Target, ribulose bisphosphate carboxylase small subunit 1 from Hydrogenovibrio marinus: MSQELDYPSSLSAPTSRKAETFSYLPKMTTDQIKAQVEYIISKGWNPAIEHSEPENAFSYYWYMWKLPMFGDTDANVVLAEVDACIKANPNNHVRLIGYDNYAQSQGANMLVKRGDM

Starting antibody Fv: VH: QVQLVESGGGVVRPGRSLRLSCAASGFTFRSYSMNWVRQAPGKGLEWVAYIRYDGSIKYYRDSVKGRFTISRDDSKNTLYLQMNSLRTEDTAVYYCARTIPYSSSDFLLTNAMDVWGLGTTVTVSS VL: DIVMTQSPLSLSVTPGEPASISCRSSQSLLNFWDQYELDWYLQKPGHSPQLLIYLASYRASGVPDRFSGSGSGTEYTLKISRVEAEDVGVYYCMQTKEFPITFGQGTKLEIK

Structure prediction before any mutation:
Amino acid sequence: MSQELDYPSSLSAPTSRKAETFSYLPKMTTDQIKAQVEYIISKGWNPAIEHSEPENAFSYYWYMWKLPMFGDTDANVVLAEVDACIKANPNNHVRLIGYDNYAQSQGANMLVKRGDM
Amino acid sequence: QVQLVESGGGVVRPGRSLRLSCAASGFTFRSYSMNWVRQAPGKGLEWVAYIRYDGSIKYYRDSVKGRFTISRDDSKNTLYLQMNSLRTEDTAVYYCARTIPYSSSDFLLTNAMDVWGLGTTVTVSS
Amino acid sequence: DIVMTQSPLSLSVTPGEPASISCRSSQSLLNFWDQYELDWYLQKPGHSPQLLIYLASYRASGVPDRFSGSGSGTEYTLKISRVEAEDVGVYYCMQTKEFPITFGQGTKLEIK
């Protein structure tokens, strides 16, 4: 289920908008991504995956890939969801989120894949 | 013993419909993504459709989009392919095949088709 | 769509001799996880396809070690170190890097 956006980026002049590349962030390796997934699970947080076109990422408009993964989740299931999101949205940025239900906040938020410009 | 058995093939005229079934046994069906792959007489393999293990994602080859619908019923351990508006070029043996989304111990994400059914023959002729 | 091209399309081999089958993709099959999403299947006469190799180089369960896969980028090879009579059939490469999934046109292996 996708989220509705409060302030759609299409209301501004989209052709003048700079694409967000995230080129300043280090690229995560596969082992680093797995470790972060395991960390999120170990904290009891709910993993979630979001994606965005590079031209929309500045506007805080990210699409949720399905729903957060509630309950006891195997790390390999989370990684399979990351892969499915990448295959469905091959040019988008993809980020991994850990929702802390007790604090009702994001305990973790990290870019796992940079999109293609 | 892991097994996939297709049924529902037959001979039909163009424009008609068929529903293929694939009965799974010997494994936890709801844990596996599934594909339909077809092979026209004397020809190579051609992928048709994919459905993810949780039913949340479906893909089709372009030539069948809008005509074919892949679905699954995990309570019956059965994969389906609804084929509408059949054409002569749909004539083939249809296989169901399972894939796993990942190798759990080494984090090897594979969509390889490790178990295939026996196939069911669909013939579309006027 | 990723086009998969096999060569040769037909191959006749003396038993005990090696065989080599090539598969070329129209674009790289390297995925986000640094894996090459290229698989090999054998379809024996009158049978369903069976998986031989996945992710370019991993042997499927029960596949003899005389079968090996290699390659990267856009070029992949299946090798049979010593061909046996039971190896007769049509070999297909398949990519799953992106949908639609696509197969090579097949390589028929026969015994001389």
């Amino acid at each position: 289920m996708s989220q509705e956006l409060d302030y759609p980026s299409s209301l501004s002049a989209p052709t003048s908008r700079k694409a967000e590349t995230f080129s300043y962030l280090p690229k995560m390796t596969t082992d680093q991504i797995k470790a972060q997934v395991e960390y999120i699970i170990s904290k009891g947080w709910n993993p979630a995956i979001e994606h965005s076109e590079p031209e929309n990422a500045f506007s805080y408009y990210w699409y949720m890939w399905k729903l957060p993964m509630f309950g006891d989740t195997d790390a390999n299931v989370v990684l399979a969801e990351v892969d499915a999101c990448i295959k469905a949205n091959p040019n988008n940025h993809v980020r991994l989120i850990g929702y802390d239900n007790y604090a009702q906040s994001q305990g973790a938020n990290m870019l796992v894949k940079r999109g293609d410009m | 013993q892991v097994q996939l058995v297709e049924s529902g093939g037959g001979v039909v005229r163009p424009g008609r419909s068929l529903r293929l079934s694939c009965a799974a046994s010997g494994f936890t069906f709801r844990s596996y993504s599934m594909n339909w792959v077809r092979q026209a007489p004397g020809k190579g393999l051609e992928w048709v459709a994919y459905i993810r293990y949780d039913g949340s994602i479906k893909y089709y080859r372009d030539s069948v989009k809008g005509r074919f619908t892949i679905s699954r019923d995990d309570s019956k351990n059965t994969l389906y392919l609804q084929m509408n508006s059949l054409r002569t070029e749909d004539t083939a043996v249809y296989y169901c095949a399972r894939t796993i989304p990942y190798s759990s111990s080494d984090f090897l994400l594979t969509n390889a088709m490790d178990v295939w059914g026996l196939g069911t023959t669909v013939t579309v002729s006027s | 769509d990723i086009v998969m091209t096999q060569s040769p399309l037909s191959l006749s081999v003396t038993p005990g001799e090696p065989a080599s089958i090539s598969c070329r993709s129209s674009q790289s099959l390297l995925n986000f996880w640094d894996q090459y999403e290229l698989d090999w299947y054998l379809q024996k006469p009158g049978h369903s396809p069976q998986l031989l190799i996945y992710l370019a180089s991993y042997r499927a369960s029960g596949v003899p070690d005389r079968f090996s896969g290699s390659g990267s980028g856009t070029e992949y090879t299946l090798k049979i170190s010593r061909v046996e009579a039971e190896d007769v059939g049509v070999y297909y490469c398949m990519q799953t890097k992106e949908f639609p999934i696509t197969f090579g046109q097949g390589t028929k292996l026969e015994i001389k």

Antibody residues carry the prefix H: (heavy) or L: (light), target residues carry none, and numbering is sequential along each chain. All structures and effects on binding were computed rather than measured.

The site centered on a target helix running from Asn76 to Ala88. From CDR-H3, H:Tyr102, H:Phe107 and H:Leu109 lay along it. From CDR-L1, L:Phe32 and L:Trp33 covered a hydrophobic patch including Ile33, Leu79, Val82 and Ile86, while L:Glu37 paired with Lys87. In CDR-H2, H:Arg52 formed a salt bridge with Glu81, and H:Asp54 formed one with Lys66.

## Step 1: H:D54Y and H:I57W

The CDR-H2 mutations H:D54Y and H:I57W were predicted to leave binding about the same. H:Trp57 kept the isoleucine's contact with Trp65 and also reached Ala88, but H:Tyr54 gave up the salt bridge to Lys66. Added packing may have offset the lost charge pair. The starting design remained the running best.

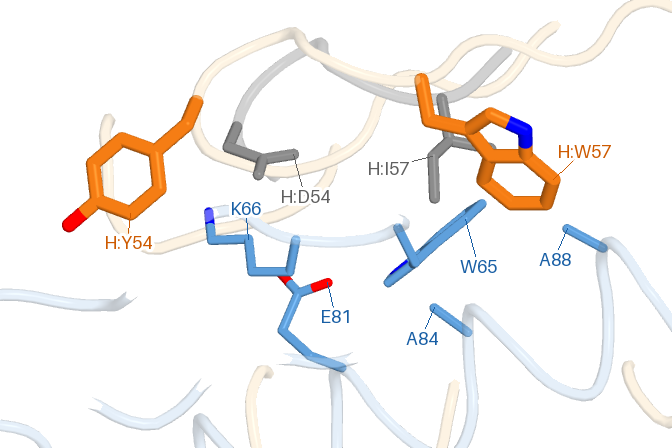
H:I57W and H:D54Y, with old side chains in gray, new ones in orange, and target Trp65, Lys66, Glu81 and Ala88 in blue. These views use one predicted model apiece and draw its polar contacts as dashes; the text goes by what most predictions agree on, which may be fewer bonds.

## Step 2: H:Y102T and L:K97E

Pairing H:Y102T in CDR-H3 with L:K97E in CDR-L3 was computed to be neutral, and neither was kept. The short threonine lost the tyrosine's packing against Asn76 and Ala80. L:Glu97 gained a backbone hydrogen bond to Lys87, which the lysine had only grazed, possibly compensating.

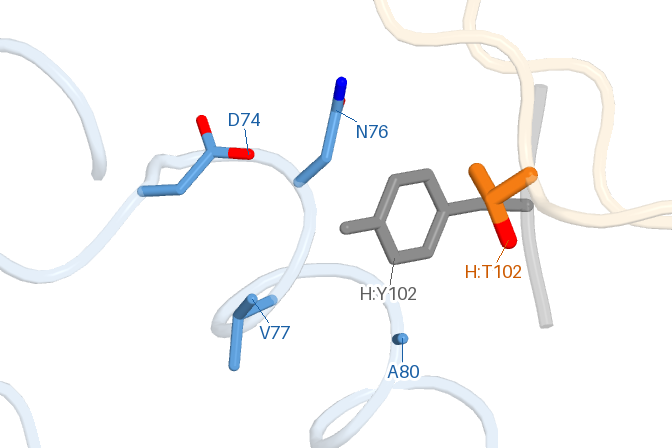
H:Y102T beside target Asn76, Val77 and Ala80.

## Step 3: H:N111W

H:N111W, in CDR-H3, was predicted to boost binding slightly. The asparagine had hardly reached Lys87, whereas the tryptophan rested against it and hydrogen-bonded to Asp83. L:Thr96 also gained a backbone hydrogen bond to Lys87. Fuller engagement of this lysine probably helped, and the design became the running best.

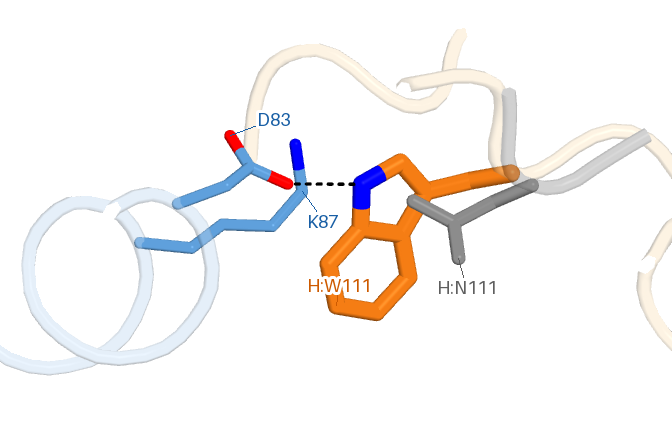
H:N111W with target Asp83 and Lys87.

## Step 4: H:R52H and L:F32M

Together, H:R52H in CDR-H2 and L:F32M in CDR-L1 were expected to hurt, and both were dropped. The histidine replaced the Glu81 salt bridge with hydrogen bonds and packing to Lys66 and Glu81. The methionine held Ile86 and Lys113 but lost the ring's contacts with Ile33 and Val112. Either the missing charge pair or the thinner hydrophobic cover could have been responsible.

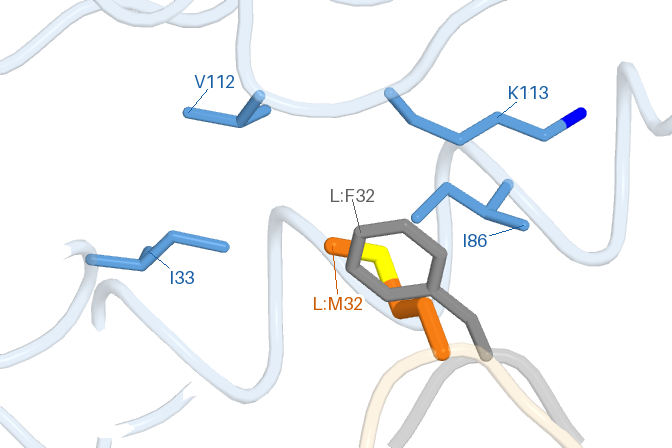
L:F32M among target Ile33, Ile86, Val112 and Lys113.

## Step 5: H:W111D

The CDR-H3 mutation H:W111D made no appreciable difference to predicted binding. The aspartate exchanged the tryptophan's Asp83 hydrogen bond and Lys87 packing for a salt bridge to Lys87. A lysine offers both a hydrocarbon stem and a charged tip, and engaging either seemed to serve. The running best kept H:Trp111.

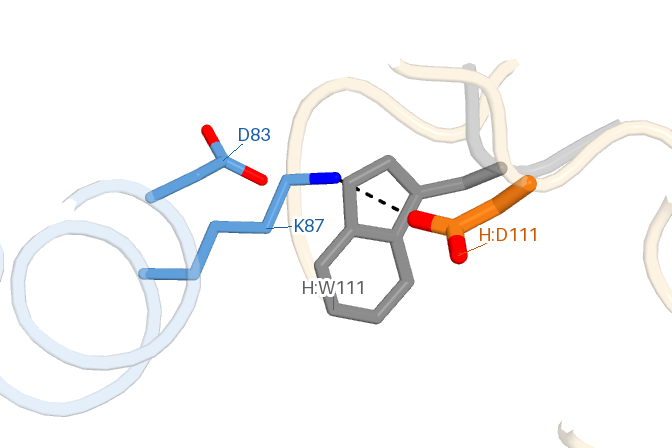
H:W111D next to target Asp83 and Lys87.

## Step 6: H:S56N and H:L109F

H:S56N in CDR-H2 with H:L109F in CDR-H3 was computed to be slightly unfavorable and was set aside. Neither residue at H:56 held a lasting contact. The phenylalanine lay against Leu79 and Ala80, where the leucine had met Ala80 and Asp83. Elsewhere, H:Asp54 lost its salt bridge and L:Trp33 lost Ile33, so the larger ring may have nudged the interface out of register.

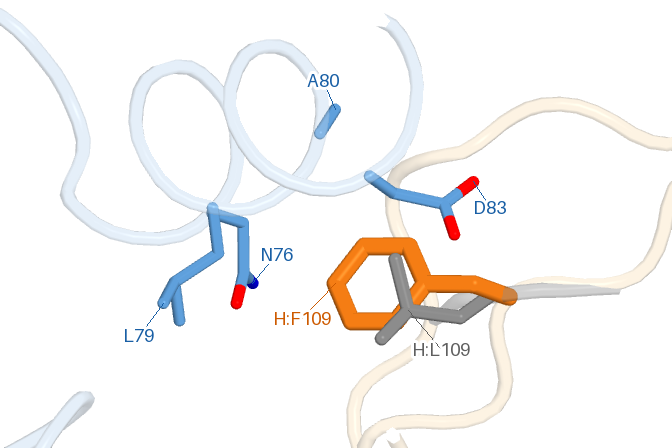
H:L109F near target Leu79, Ala80 and Asp83.

## Step 7: H:S56D

H:S56D, in CDR-H2, was expected neither to help nor to hurt, and was not retained. Unlike the serine, the aspartate engaged Lys66, through a salt bridge. However, H:Tyr102 lost Ala80, H:Trp111 lost its Asp83 hydrogen bond and L:Trp33 lost Ile33, which may have cancelled any benefit.

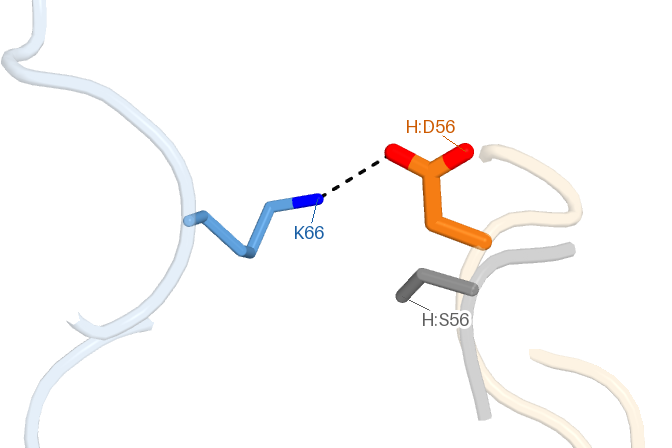
H:S56D and target Lys66.

## Step 8: H:R52N and H:S104T

Predicted binding held level with H:R52N in CDR-H2 and H:S104T in CDR-H3, so the running best stood. The shorter, neutral asparagine lost the Glu81 salt bridge. The threonine settled against Asn76, which the serine had only brushed, and made a backbone hydrogen bond to Lys34. Gains in one loop may have balanced the loss in the other.

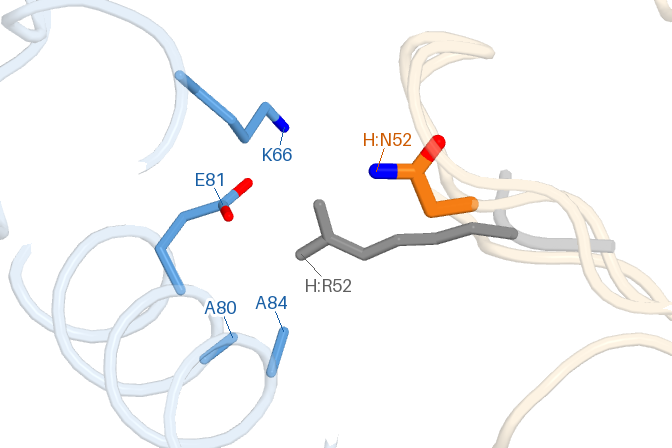
H:R52N with target Lys66, Ala80, Glu81 and Ala84.

## Step 9: L:W33Y and L:E37W

The CDR-L1 mutations L:W33Y and L:E37W were predicted to diminish binding greatly and were discarded. L:Trp33 had contacted Thr30, Ile33, Leu79 and Val82 and hydrogen-bonded to Asp83, while L:Glu37 had paired with Lys87. The mutant could not be placed reliably on the target, leaving its contacts unknown. Changing both residues plausibly removed the light chain's anchor.

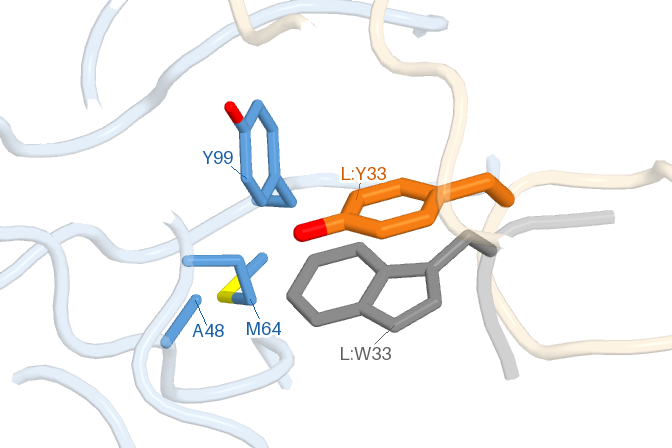
L:W33Y, with the old binder laid onto the new pose, and target Ala48, Met64 and Tyr99.

## Step 10: L:W33Q

On its own, L:W33Q was computed to be unfavorable. The glutamine held only Thr30, through packing and a backbone hydrogen bond, and neighboring L:Phe32 lost Ile33 and Lys113. Tryptophan, which stayed, probably suited this spot because its indole can cover a broad hydrophobic surface while donating a hydrogen bond to Asp83.

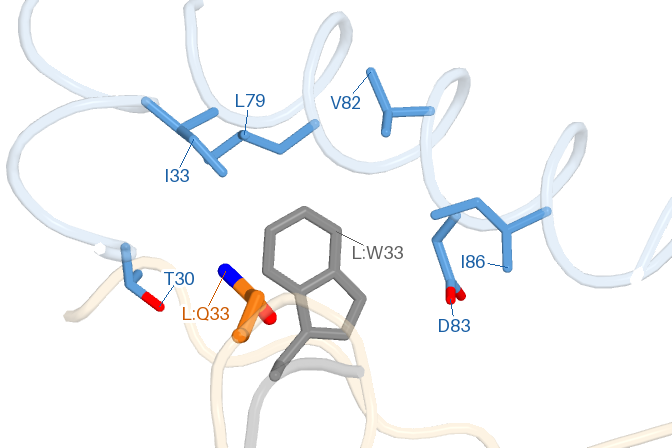
L:W33Q among target Thr30, Ile33, Leu79, Val82 and Asp83.

## Step 11: H:S105D and H:W111D

Combining H:S105D and H:W111D in CDR-H3 left predicted binding essentially unchanged, and the pair was not adopted. H:Asp111 again traded the tryptophan's contacts for a Lys87 salt bridge. H:Asp105, replacing a serine with no stable contact, only skimmed Lys34 and apparently added little.

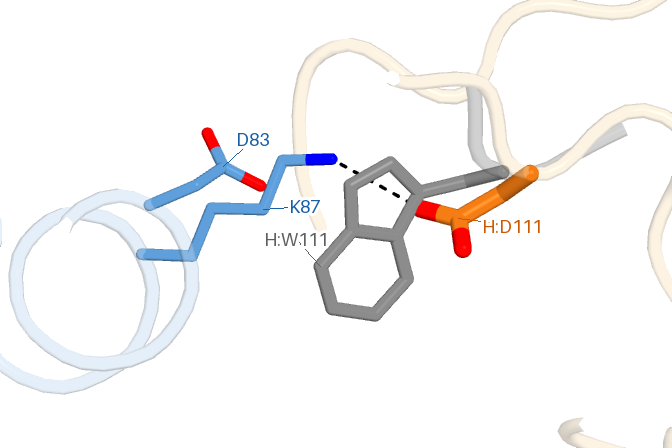
H:W111D alongside target Asp83 and Lys87.

## Step 12: H:S56E

H:S56E, in CDR-H2, was computed to be neutral and was not carried forward. Like the serine, the glutamate found no steady partner, and H:Asp54 lost its bridge to Lys66. Backbone hydrogen bonds to Lys27 and Lys34 appeared in other loops. As in step 7, extra negative charge near Lys66 brought no net gain.

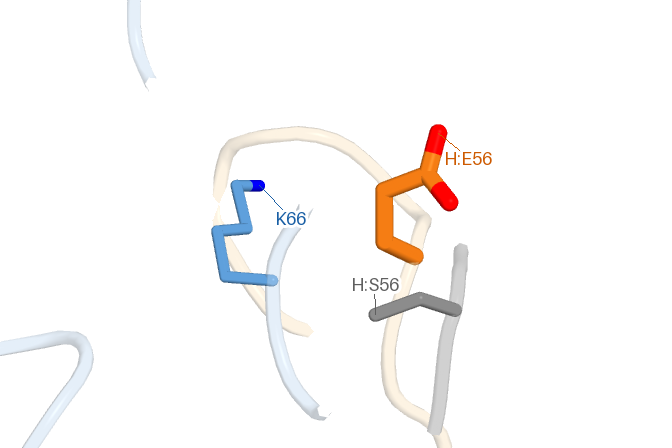
H:S56E and target Lys66.

## Step 13: H:D54E and H:Y102L

H:D54E in CDR-H2 and H:Y102L in CDR-H3 were together expected to help, giving a new running best. The tyrosine had by then contacted only Ala80, whereas the leucine fitted against Asn76, Val77 and Ala80. H:Ser105 gained a backbone hydrogen bond to Asn76, and L:Phe32 gained one to Lys27. H:Glu54 lost the Lys66 salt bridge but also escaped the like charge of Glu81. A closer aliphatic fit to the helix was a plausible cause, though neither mutation was tested alone.

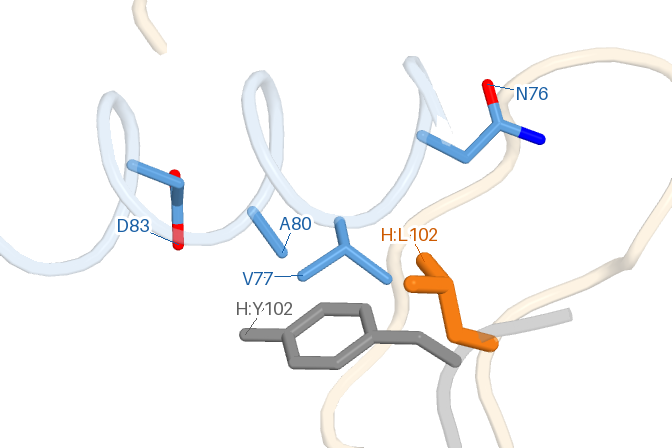
H:Y102L beside target Asn76, Val77 and Ala80.

## Step 14: H:W111D and L:E98R

H:W111D in CDR-H3, now joined by L:E98R in CDR-L3, was predicted to boost binding, and both entered the running best. H:Asp111 turned packing against Lys87 into a salt bridge. L:Arg98 reached Pro90, whereas the glutamate had merely grazed Lys87, and H:Glu54 now paired with Lys66. The neutral result of H:W111D in step 5 suggested a role for the arginine or the combination, but the background had changed since then.

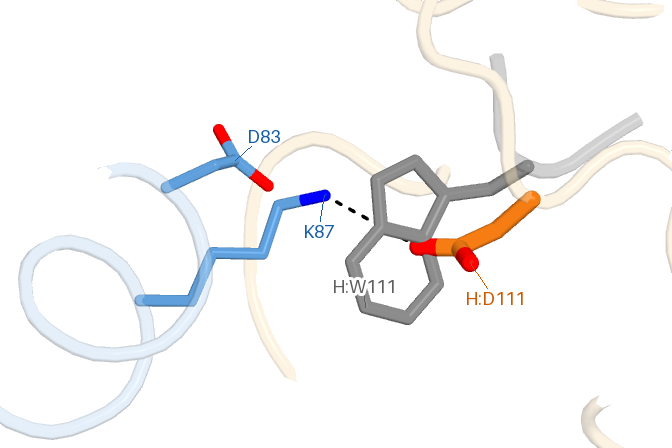
H:W111D with target Asp83 and Lys87.

## Step 15: L:F32L

L:F32L, in CDR-L1, had little computed effect, so the phenylalanine stayed. The leucine retained Ile33 and Ile86, lost Lys27, Val112 and Lys113, and gained a backbone hydrogen bond to Thr30. An aromatic ring thus seemed dispensable, perhaps as long as both isoleucines were covered.

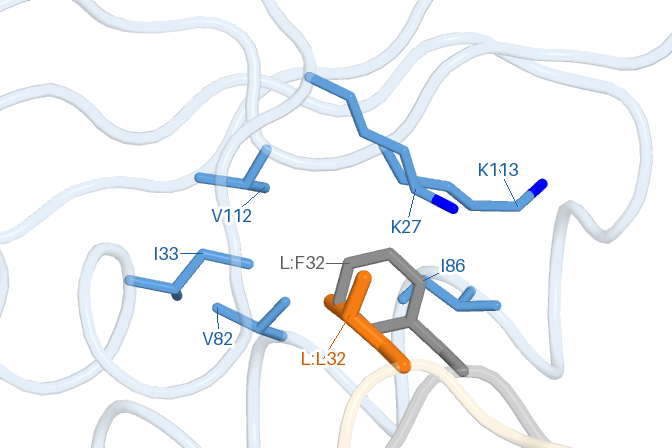
L:F32L among target Lys27, Ile33, Ile86, Val112 and Lys113.

## Step 16: H:E54Q and H:L102K

H:E54Q in CDR-H2 with H:L102K in CDR-H3 was expected to hurt severely and was rejected. The glutamine lost the Lys66 salt bridge, and the lysine scarcely met Asn76, Val77 and Ala80, where the leucine had packed. Losing that bridge had been tolerated before, so a charge facing a largely nonpolar patch was the likelier cause, although it was not isolated.

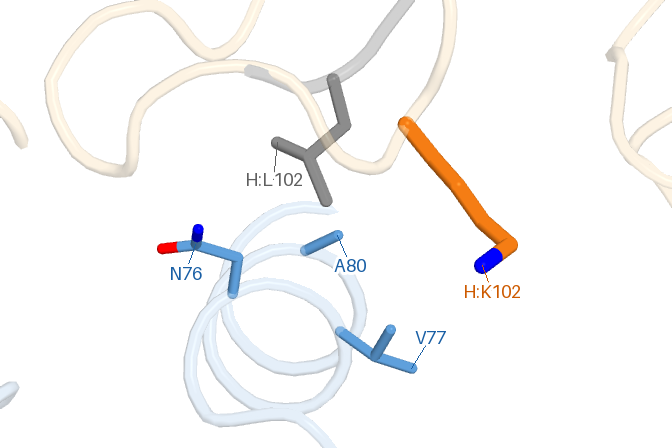
H:L102K near target Asn76, Val77 and Ala80.

## The final design

The best design came from step 14 and carried H:D54E, H:Y102L, H:N111D and L:E98R. It was predicted to bind far better than the start, with a confidently modelled interface.

Final sequence: VH: QVQLVESGGGVVRPGRSLRLSCAASGFTFRSYSMNWVRQAPGKGLEWVAYIRYEGSIKYYRDSVKGRFTISRDDSKNTLYLQMNSLRTEDTAVYYCARTIPLSSSDFLLTDAMDVWGLGTTVTVSS VL: DIVMTQSPLSLSVTPGEPASISCRSSQSLLNFWDQYELDWYLQKPGHSPQLLIYLASYRASGVPDRFSGSGSGTEYTLKISRVEAEDVGVYYCMQTKRFPITFGQGTKLEIK

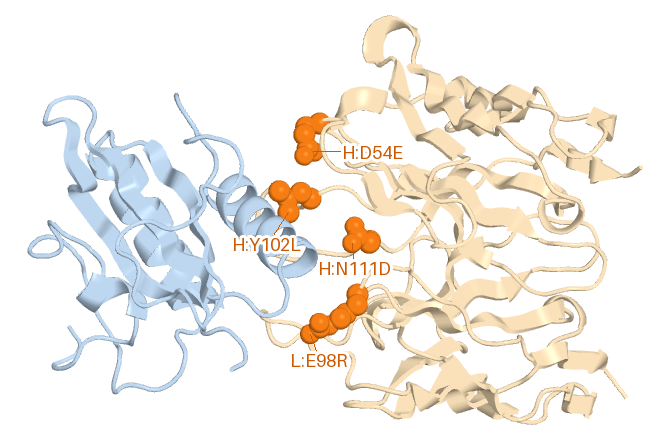
The final complex, with the target in pale blue, the antibody in pale orange and side chains that differ from the start as orange spheres.

The predictions favored hydrophobic cover along the target helix, with charge pairs around it. That meant tryptophan at L:33 against Leu79, Val82 and Asp83, and phenylalanine or leucine at L:32 over Ile33 and Ile86. In the best design, leucine at H:102 covered Val77 and Ala80, beside H:Phe107 and H:Leu109.

At Lys87, they favored an aspartate or tryptophan at H:111, alongside L:Glu37. The best design also placed L:Arg98 against Pro90 and paired H:Arg52 with Glu81 and H:Glu54 with Lys66, though those salt bridges appeared more expendable.

The predictions argued against replacing L:Trp33 and, less certainly because the mutations came in pairs, against lysine at H:102, phenylalanine at H:109, tryptophan at L:37, and histidine at H:52 combined with methionine at L:32. Extra acidic residues at H:56 or H:105 offered no predicted benefit.